# Nanobody variants against a DUF86 domain-containing protein

The target was a DUF86 domain-containing protein: MSEITDRDYLDHIREAVRRTVSYTEQMTYEEFLEDIKTQDAVVRNIEIIGEAIKNLSEELRNRYSEIQWKSMAGMRDKLIHHYFGVNFSIVWKVAKEELPEIIKLIEKIAEIEKKTG

The starting nanobody, numbered sequentially along its chain, was: EVQLVESGGGVVQPGGSLRLSCAASGFTSNRSQMIWYRQAAGIERELIASIERKGAAQYVDSVKGRFTISRDNSENTMYLQMNSLRAEDTGLYYCARLELPSNSSGRSPFSWYEYWGQGTLVTVSS

Predicted complex (target, then binder):
């Protein structure tokens, strides 16, 4: 029986961020607000990232206990206001400002795990 | 101003021991991963050991059982005890620190900065 490993989940995160960057790379915020397909794709990839982070092992989390794993996994929850639906200004901020930092951190973790592994 | 200063490098015979230190100053939190890297002549800088804030350590295979990383958060200092040294351990040893912001900073909790020391030279020769 094959299992999805921490390395697989880290790879899922990296790919989802790569896709989000690609989708928004040459787009202004105003263009994003008018592009429902891109909006939906970005939100979906943020959900994928959060779910993959939730599935990382406790052992890995303990090796990087300085990281706020729960906050990282809960990014999607910040996008939703329960009276107003999806807040696309926050989606845009996550995509353009937070995901680039998250990917640097995830790539560093992946490097350490690969080399010590 | 933040600073990392390595010390303890020197010349030692094969089979010998050295203890490296990395003193950190100017940092406002202990939310950090601390890492030792080494660089031999003509080779890319390589990670050799890392330690998280509560003391959990990781090592590459080439140093497992010979090197021990540790940290003293009260002195803001990291150490590398190197035993059974070999010629291939020769190189410039760098301390690195991955610093994460505090929850109250107003910044993304996922922002991080990588700081480097200037290195300390270890030479293993007969």
């Amino acid at each position: 029986m094959s299992e999805i490993t921490d390395r697989d989940y880290l790879d899922h995160i990296r790919e989802a961020v790569r896709r989000t960057v690609s989708y928004t790379e040459q787009m202004t915020y105003e263009e994003f607000l008018e592009d429902i397909k891109t909006q939906d794709a970005v939100v979906r990839n943020i959900e994928i990232i959060g779910e993959a982070i939730k599935n990382l092992s406790e052992e890995l989390r303990n090796r990087y206990s300085e990281i706020q794993w729960k906050s990282m996994a809960g990014m999607r929850d910040k996008l939703i206001h329960h009276y107003f639906g999806v807040n696309f200004s926050i989606v845009w901020k996550v995509a353009k400002e937070e995901l680039p930092e998250i990917i640097k951190l995830i790539e560093k973790i992946a490097e350490i795990e690969k080399k010590t592994g | 101003e933040v600073q990392l200063v390595e010390s303890g490098g020197g010349v030692v015979q094969p089979g010998g021991s050295l203890r490296l230190s990395c003193a950190a100053s100017g940092f406002t939190s202990n939310r950090s991963q601390m890492i030792w890297y080494r660089q031999a002549a003509g080779i890319e800088r390589e990670l050799i050991a890392s330690i998280e804030r509560k003391g959990a350590a990781q090592y590459v295979d080439s140093v497992k059982g010979r090197f021990t990383i540790s940290r003293d958060n009260s002195e803001n200092t990291m150490y590398l005890q190197m035993n059974s040294l070999r010629a291939e351990d020769t190189g410039l040893y760098y301390c690195a620190r991955l610093e994460l912001p505090s929850n109250s900073s107003g910044r993304s909790p996922f922002s991080w900065y990588e700081y480097w020391g200037q290195g300390t030279l270890v030479t293993v020769s007969s």

Every structure and binding effect here was computed, and none was measured.

## The CDR2 and CDR3 contacts

Our first trial made two mutations in the binder's CDR2, E52D and R53E. Due to this pair, the predicted interaction was severely undermined. In the parent, meaning the best design so far, E52 had rested against the target's R63 and hydrogen-bonded to its S65, while R53 lay against the target's E66.

The variant could not be placed on the target with confidence, so we had only the old contacts to reason from. E52 already sat near the negative charge of E66. Keeping an acid there and turning the neighbouring arginine into another probably deepened the repulsion. The starting design remained the parent.

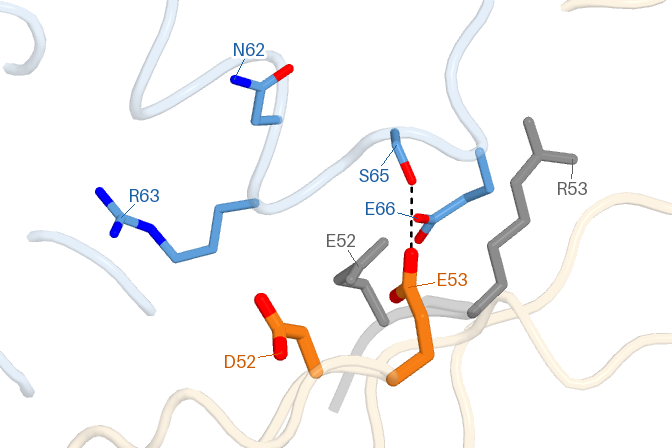
E52D and R53E beside target N62, R63, S65 and E66, with old side chains in gray, new ones in orange and target residues in blue. Here and below, any dashes link polar atoms that lie close in one sampled model; the text counts only contacts that most of the models share.

Next came Q58W in CDR2, with P101T in CDR3. By the model's reckoning, this variant was a far weaker binder than the parent. Q58 had hydrogen-bonded to the target's R63, Y64 and T116, whereas P101 only grazed its Q68. No reliable complex emerged. A bulky tryptophan could hardly have reproduced that polar network, although losing the proline may also have loosened CDR3.

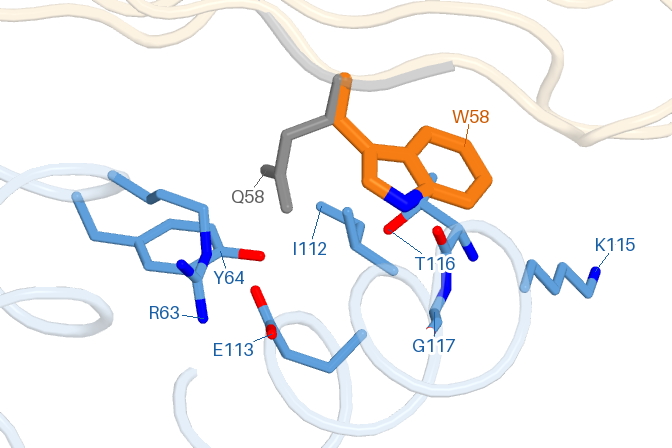
Q58W, laid onto the parent's pose, among target residues including R63, Y64, E113 and T116.

The third trial combined R53Y with S111N in CDR3. The effect on predicted binding was strongly negative. R53 had leaned on the target's E66, and S111 had only brushed its E101. With no trustworthy placement for the variant, these modest contacts did not explain so large a loss.

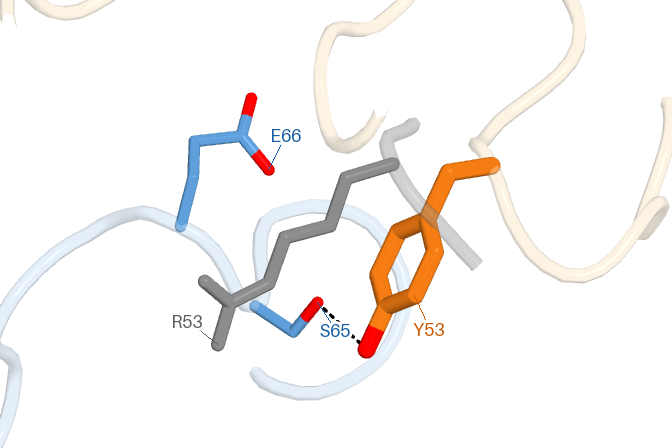
R53Y next to the target's S65 and E66.

Then A56L in CDR2 was paired with F110Q in CDR3. Versus the parent, the variant was predicted to bind far worse. A56 had scarcely reached the target's N62, but F110 had lain against S71, M72 and I102 on the target's helices. The new binding geometry was uncertain. A polar amide on that largely greasy patch was the natural suspect, though the trial did not separate the two mutations.

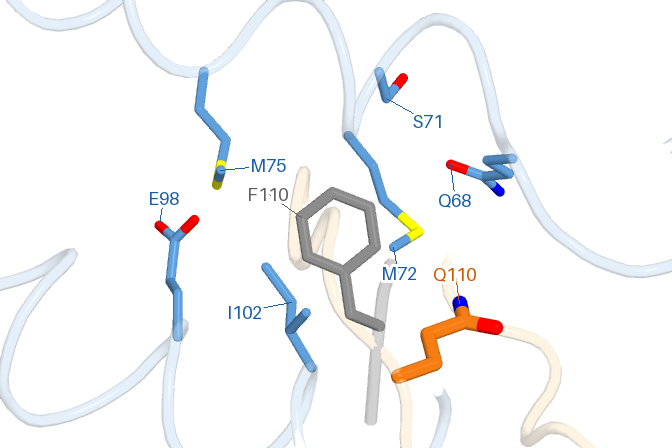
F110Q with target residues including S71, M72, M75 and I102.

The fifth trial brought Q33L in CDR1 together with R53S. The prediction marked this pair as affinity-enhancing. Q33 had touched the target's Y64 and E66, and leucine kept only Y64. Serine at 53 stayed against E66 and added hydrogen bonds to it, including one from its own backbone. Nearby, the binder's E52 lost its packing against target R63.

A small polar residue may have let CDR2 settle against this target loop, but the credit belonged to the pair. Both mutations were carried forward into a new parent.

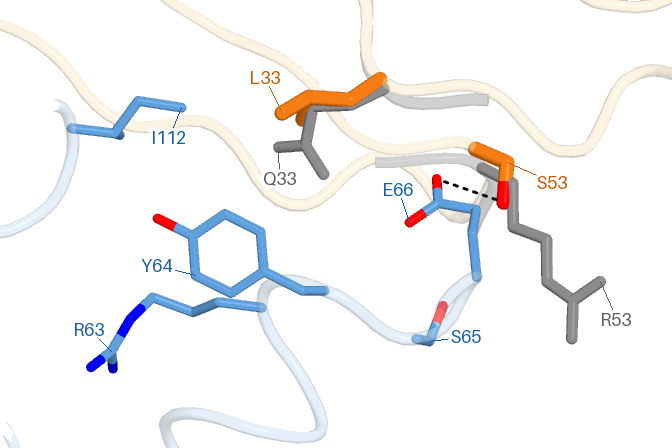
Q33L and R53S with the target's R63, Y64, S65, E66 and I112.

## Along the target helix bearing K108

The following trial made Y59F in CDR2 and E114D in CDR3. Modelled binding after these mutations was far worse than the parent's. Y59 had made only glancing contact with the target's K115 and T116, while E114 formed a salt bridge with its K108. The variant had no dependable pose. Aspartate kept the charge but was a carbon shorter, so it may have failed to reach the lysine.

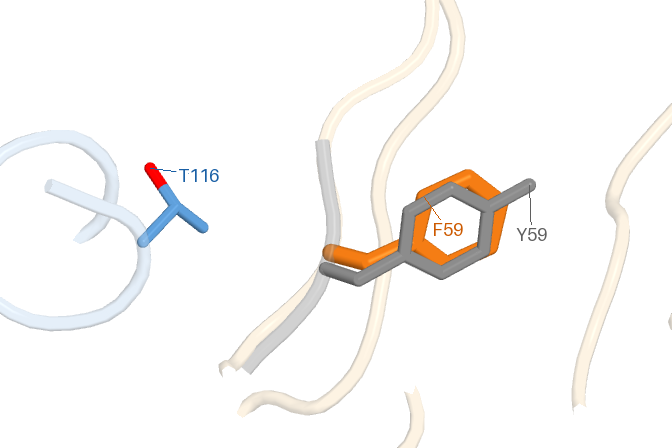
Y59F near the target's T116.

Q58R was then tried with L98V in CDR3. Due to these mutations, the computed interaction was badly weakened. In this parent, Q58 hydrogen-bonded to the target's Y64, E113 and T116 and lay against its R63, while L98 rested on its K108. The model could not settle on a complex. Arginine would have brought a positive charge toward R63, and valine would have shortened the reach to K108, so either could have contributed.

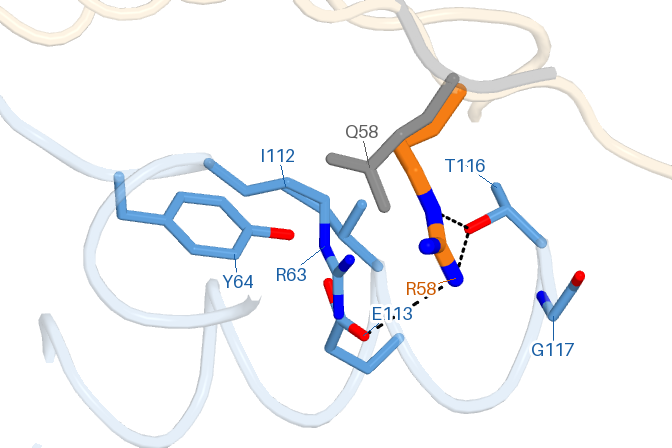
Q58R among target residues including R63, Y64, E113 and T116.

Another trial joined E52H to Q58I. By the model's reckoning, this was a much weaker binder than the parent. At stake were the hydrogen bond from E52 to target S65 and the polar network around Q58, which an isoleucine side chain could not supply. Again no convincing placement emerged. Every replacement of Q58 had now accompanied a large loss, which suggested that glutamine mattered, although each came with a second mutation.

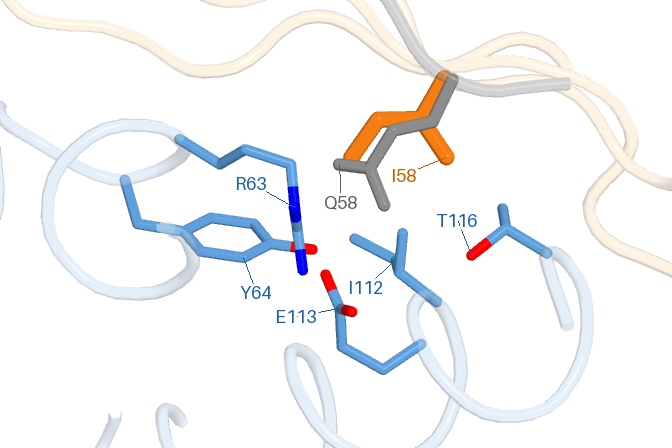
Q58I with the target's R63, Y64, I112, E113 and T116.

What about L98T and F110V, both in CDR3? Their effect on predicted binding was negative. Threonine only skimmed the target's L105 and K108, where leucine had packed against K108. Valine gave up the target's S71, M72 and I102 for a faint touch on E101.

Elsewhere, the binder's L33, I35 and E52 gained packing against target I112, K108 and E66 respectively, while its Q58 lost the hydrogen bond to E113. Those gains apparently could not repay the shrinking of two hydrophobic side chains, and the parent stayed.

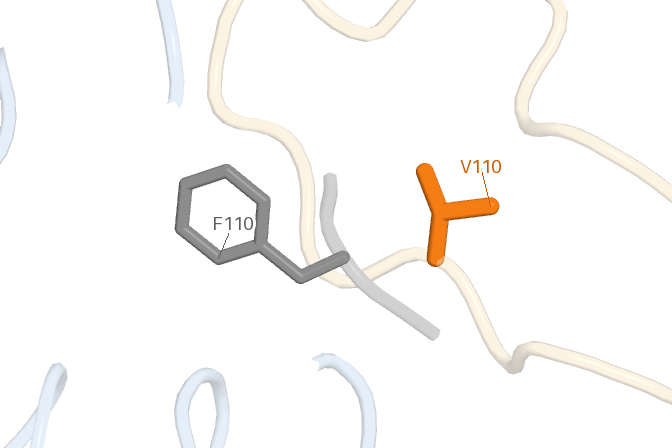
F110V, with the parent laid onto the new pose and no target residue close enough to draw.

## The target loop at S65 and E66

The tenth trial was a single mutation, S53H. Versus the parent, it was predicted to bind worse. Histidine lay against the target's S65 and E66, but the hydrogen bonds that serine had made to E66 were gone. This isolated position 53, and it suggested that a compact hydrogen-bonding residue served better there than extra bulk.

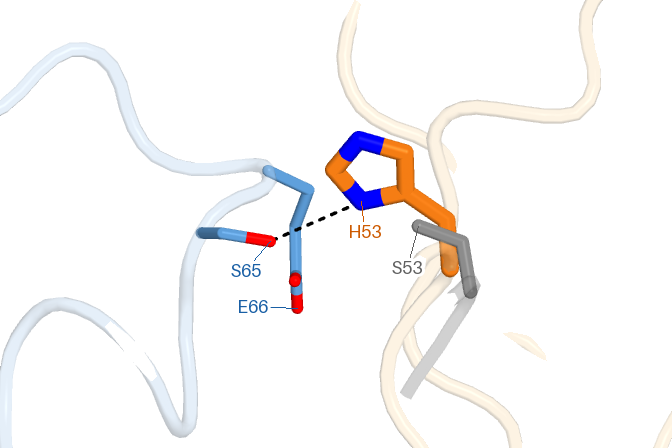
S53H beside the target's S65 and E66.

Over in CDR1, R31G was combined with S32N. The model classed the pair as affinity-reducing. R31 had packed against the target's E66 and hydrogen-bonded to its backbone, and glycine hardly reached it. Position 32 was only marginally in contact with E66 before and after, so the missing arginine seemed the likelier cause.

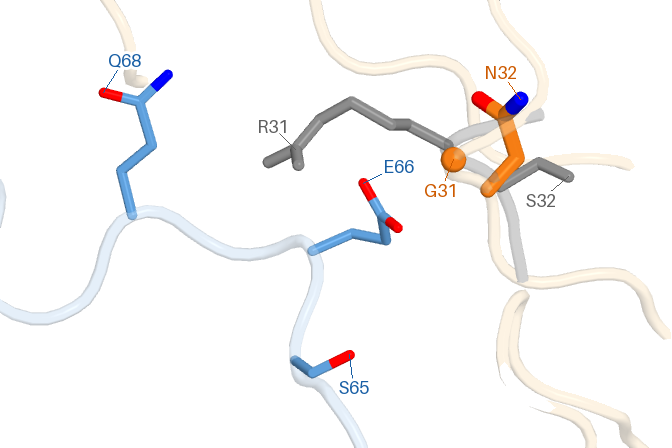
R31G and S32N near the target's S65, E66 and Q68.

Then came E52S alone. Predicted binding after this mutation was better than that of the parent. Glutamate had hydrogen-bonded to the target's S65, at the price of sitting near its E66. Serine made only light contact with target N62, R63, S65 and E66, and the binder's K54 gained packing against S65.

So a design could lose a hydrogen bond and still improve. The likely reason was relief of charge repulsion, which the earlier aspartate would not have offered. Histidine had also removed the acid, but it was bulkier and came with Q58I. E52S became part of the parent.

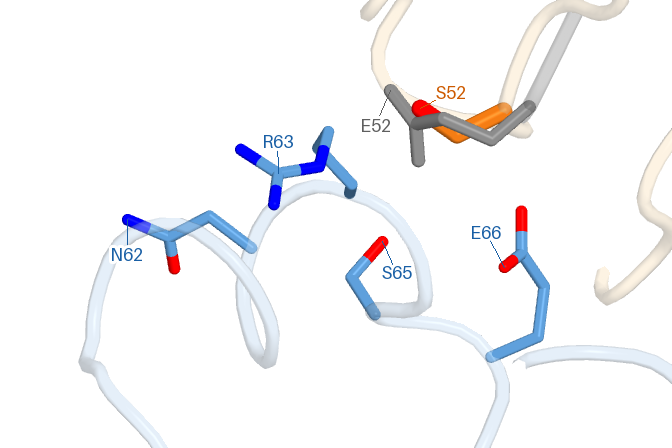
E52S with the target's N62, R63, S65 and E66.

## The patches at target M72 and Y64

Back in CDR3, the next trial made F110M. Due to this mutation, the modelled interaction was greatly weakened. In this parent, phenylalanine covered the target's S71, M72, I102 and L105, and methionine kept only M72 and I102. The binder's P109 picked up target Q68 and S71, and its W112 gained a hydrogen bond to the backbone of E101, without rescuing the variant. Being hydrophobic was apparently insufficient, and the broad, rigid ring seemed to matter.

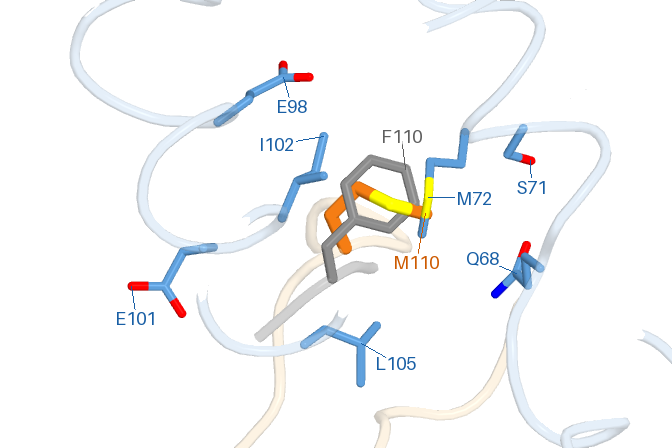
F110M among target residues including S71, M72, I102 and L105.

L33K in CDR1 was then paired with S50A in CDR2. By the model's reckoning, this variant was a stronger binder than the parent. Leucine had packed only against the target's Y64. Lysine lay along Y64, E66 and I112 and hydrogen-bonded to the backbone of R63. S50 had just grazed target I112, and alanine made no lasting contact.

Meanwhile, the binder's S52 gained hydrogen bonds to target S65 and the N62 backbone, along with packing against R63. Lysine plausibly offered both a long chain for packing and a positive charge near E66, though S50A may have helped CDR2 settle. Both mutations went forward.

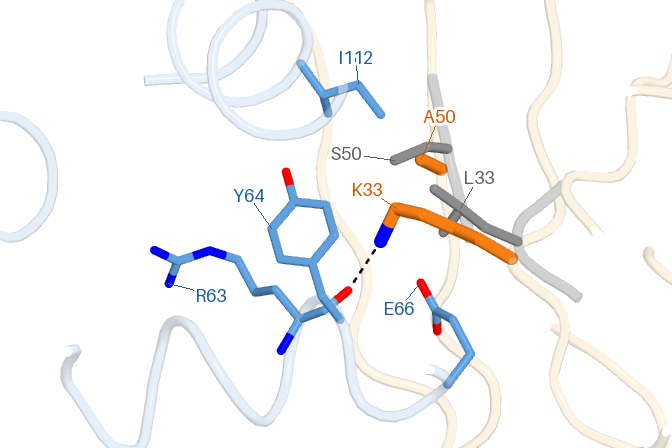
L33K and S50A with the target's R63, Y64, E66 and I112.

On that new parent came F110L. Its effect on computed binding was negative. Like methionine, leucine held on to the target's M72 and I102 but lost S71 and L105. The penalty was milder than methionine's had been, yet it again suggested that an aliphatic side chain could not span this patch as the ring did.

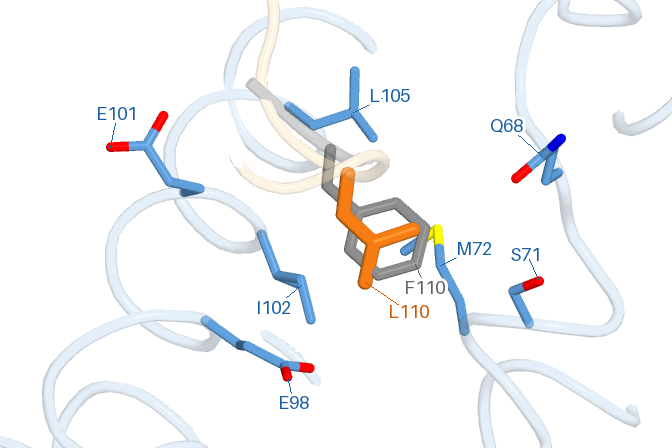
F110L facing target residues including S71, M72, I102 and L105.

## Contacts near target K104, S65 and T116

A little further along CDR3, the next mutation was W112F. Versus the parent, it was predicted to bind about equally well. Tryptophan had lain across the target's K104, L105 and K108, and phenylalanine kept K104 and L105. The smaller ring seemed to supply the packing that mattered, but with no clear gain, the parent kept its tryptophan.

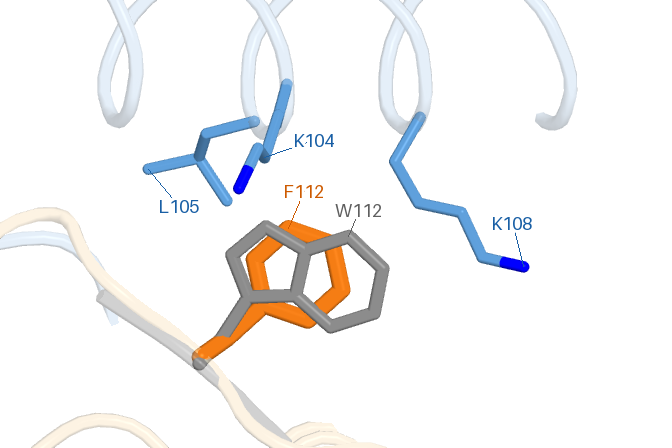
W112F against the target's K104, L105 and K108.

In CDR2, a trial made K54Q. The prediction marked it as affinity-neutral. Both residues rested against the target's S65 and hydrogen-bonded to it through their own backbone, which probably explained why the change of side chain mattered so little. Lysine was retained.

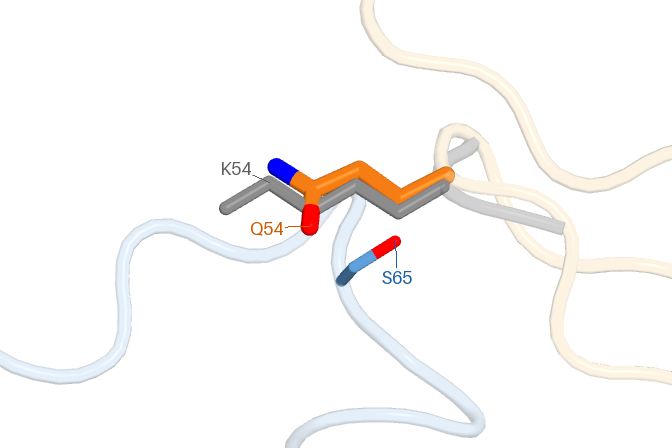
K54Q beside the target's S65.

Also in CDR2 came Y59H. Expected binding after this mutation was on par with the parent's. Tyrosine and histidine alike only brushed the target's T116, so there seemed little to gain or lose, and the parent was unchanged.

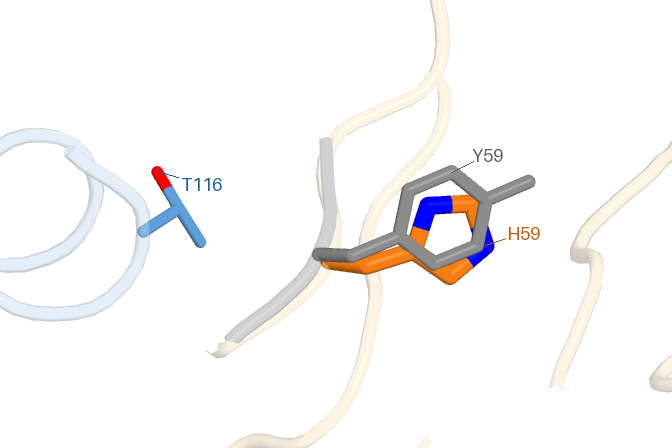
Y59H near the target's T116.

## The interface as a whole

The best design of the series carried Q33K, S50A, E52S and R53S relative to the start. It was predicted to bind far better than the starting nanobody, and its interface was modelled with confidence.

Its sequence was: EVQLVESGGGVVQPGGSLRLSCAASGFTSNRSKMIWYRQAAGIERELIAAISSKGAAQYVDSVKGRFTISRDNSENTMYLQMNSLRAEDTGLYYCARLELPSNSSGRSPFSWYEYWGQGTLVTVSS

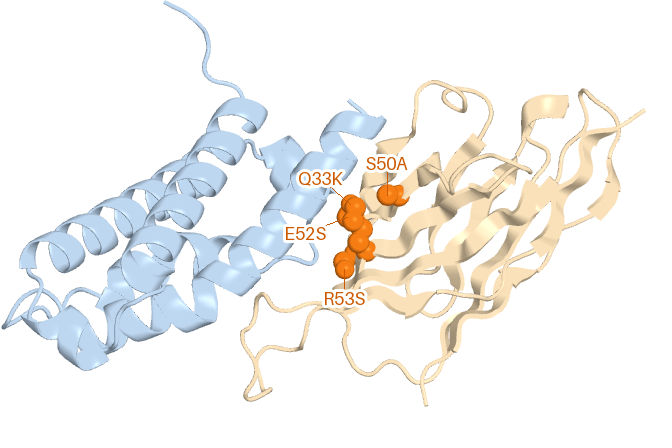
The final complex, with the target in pale blue, the binder in pale orange and side chains that differ from the start as orange spheres.

So what did this target want from a binder? Around its S65 and E66, the predictions favored small, uncharged hydrogen-bonding residues, with serine at binder positions 52 and 53. They also favored long, positive side chains nearby, R31 and K33, although that evidence came from paired mutations. On the target's patch of S71, M72, I102 and L105, they preferred phenylalanine at binder position 110 to every alternative tried.

Paired trials also argued for keeping the binder's Q58, with its hydrogen bonds to target Y64, E113 and T116, and for keeping L98 and E114 against target K108. There was more freedom at binder position 112, where a smaller aromatic ring sufficed, and at 54 and 59. The predictions counselled against acids near the target's E66, bulk at binder position 53, and any loss of the ring at 110.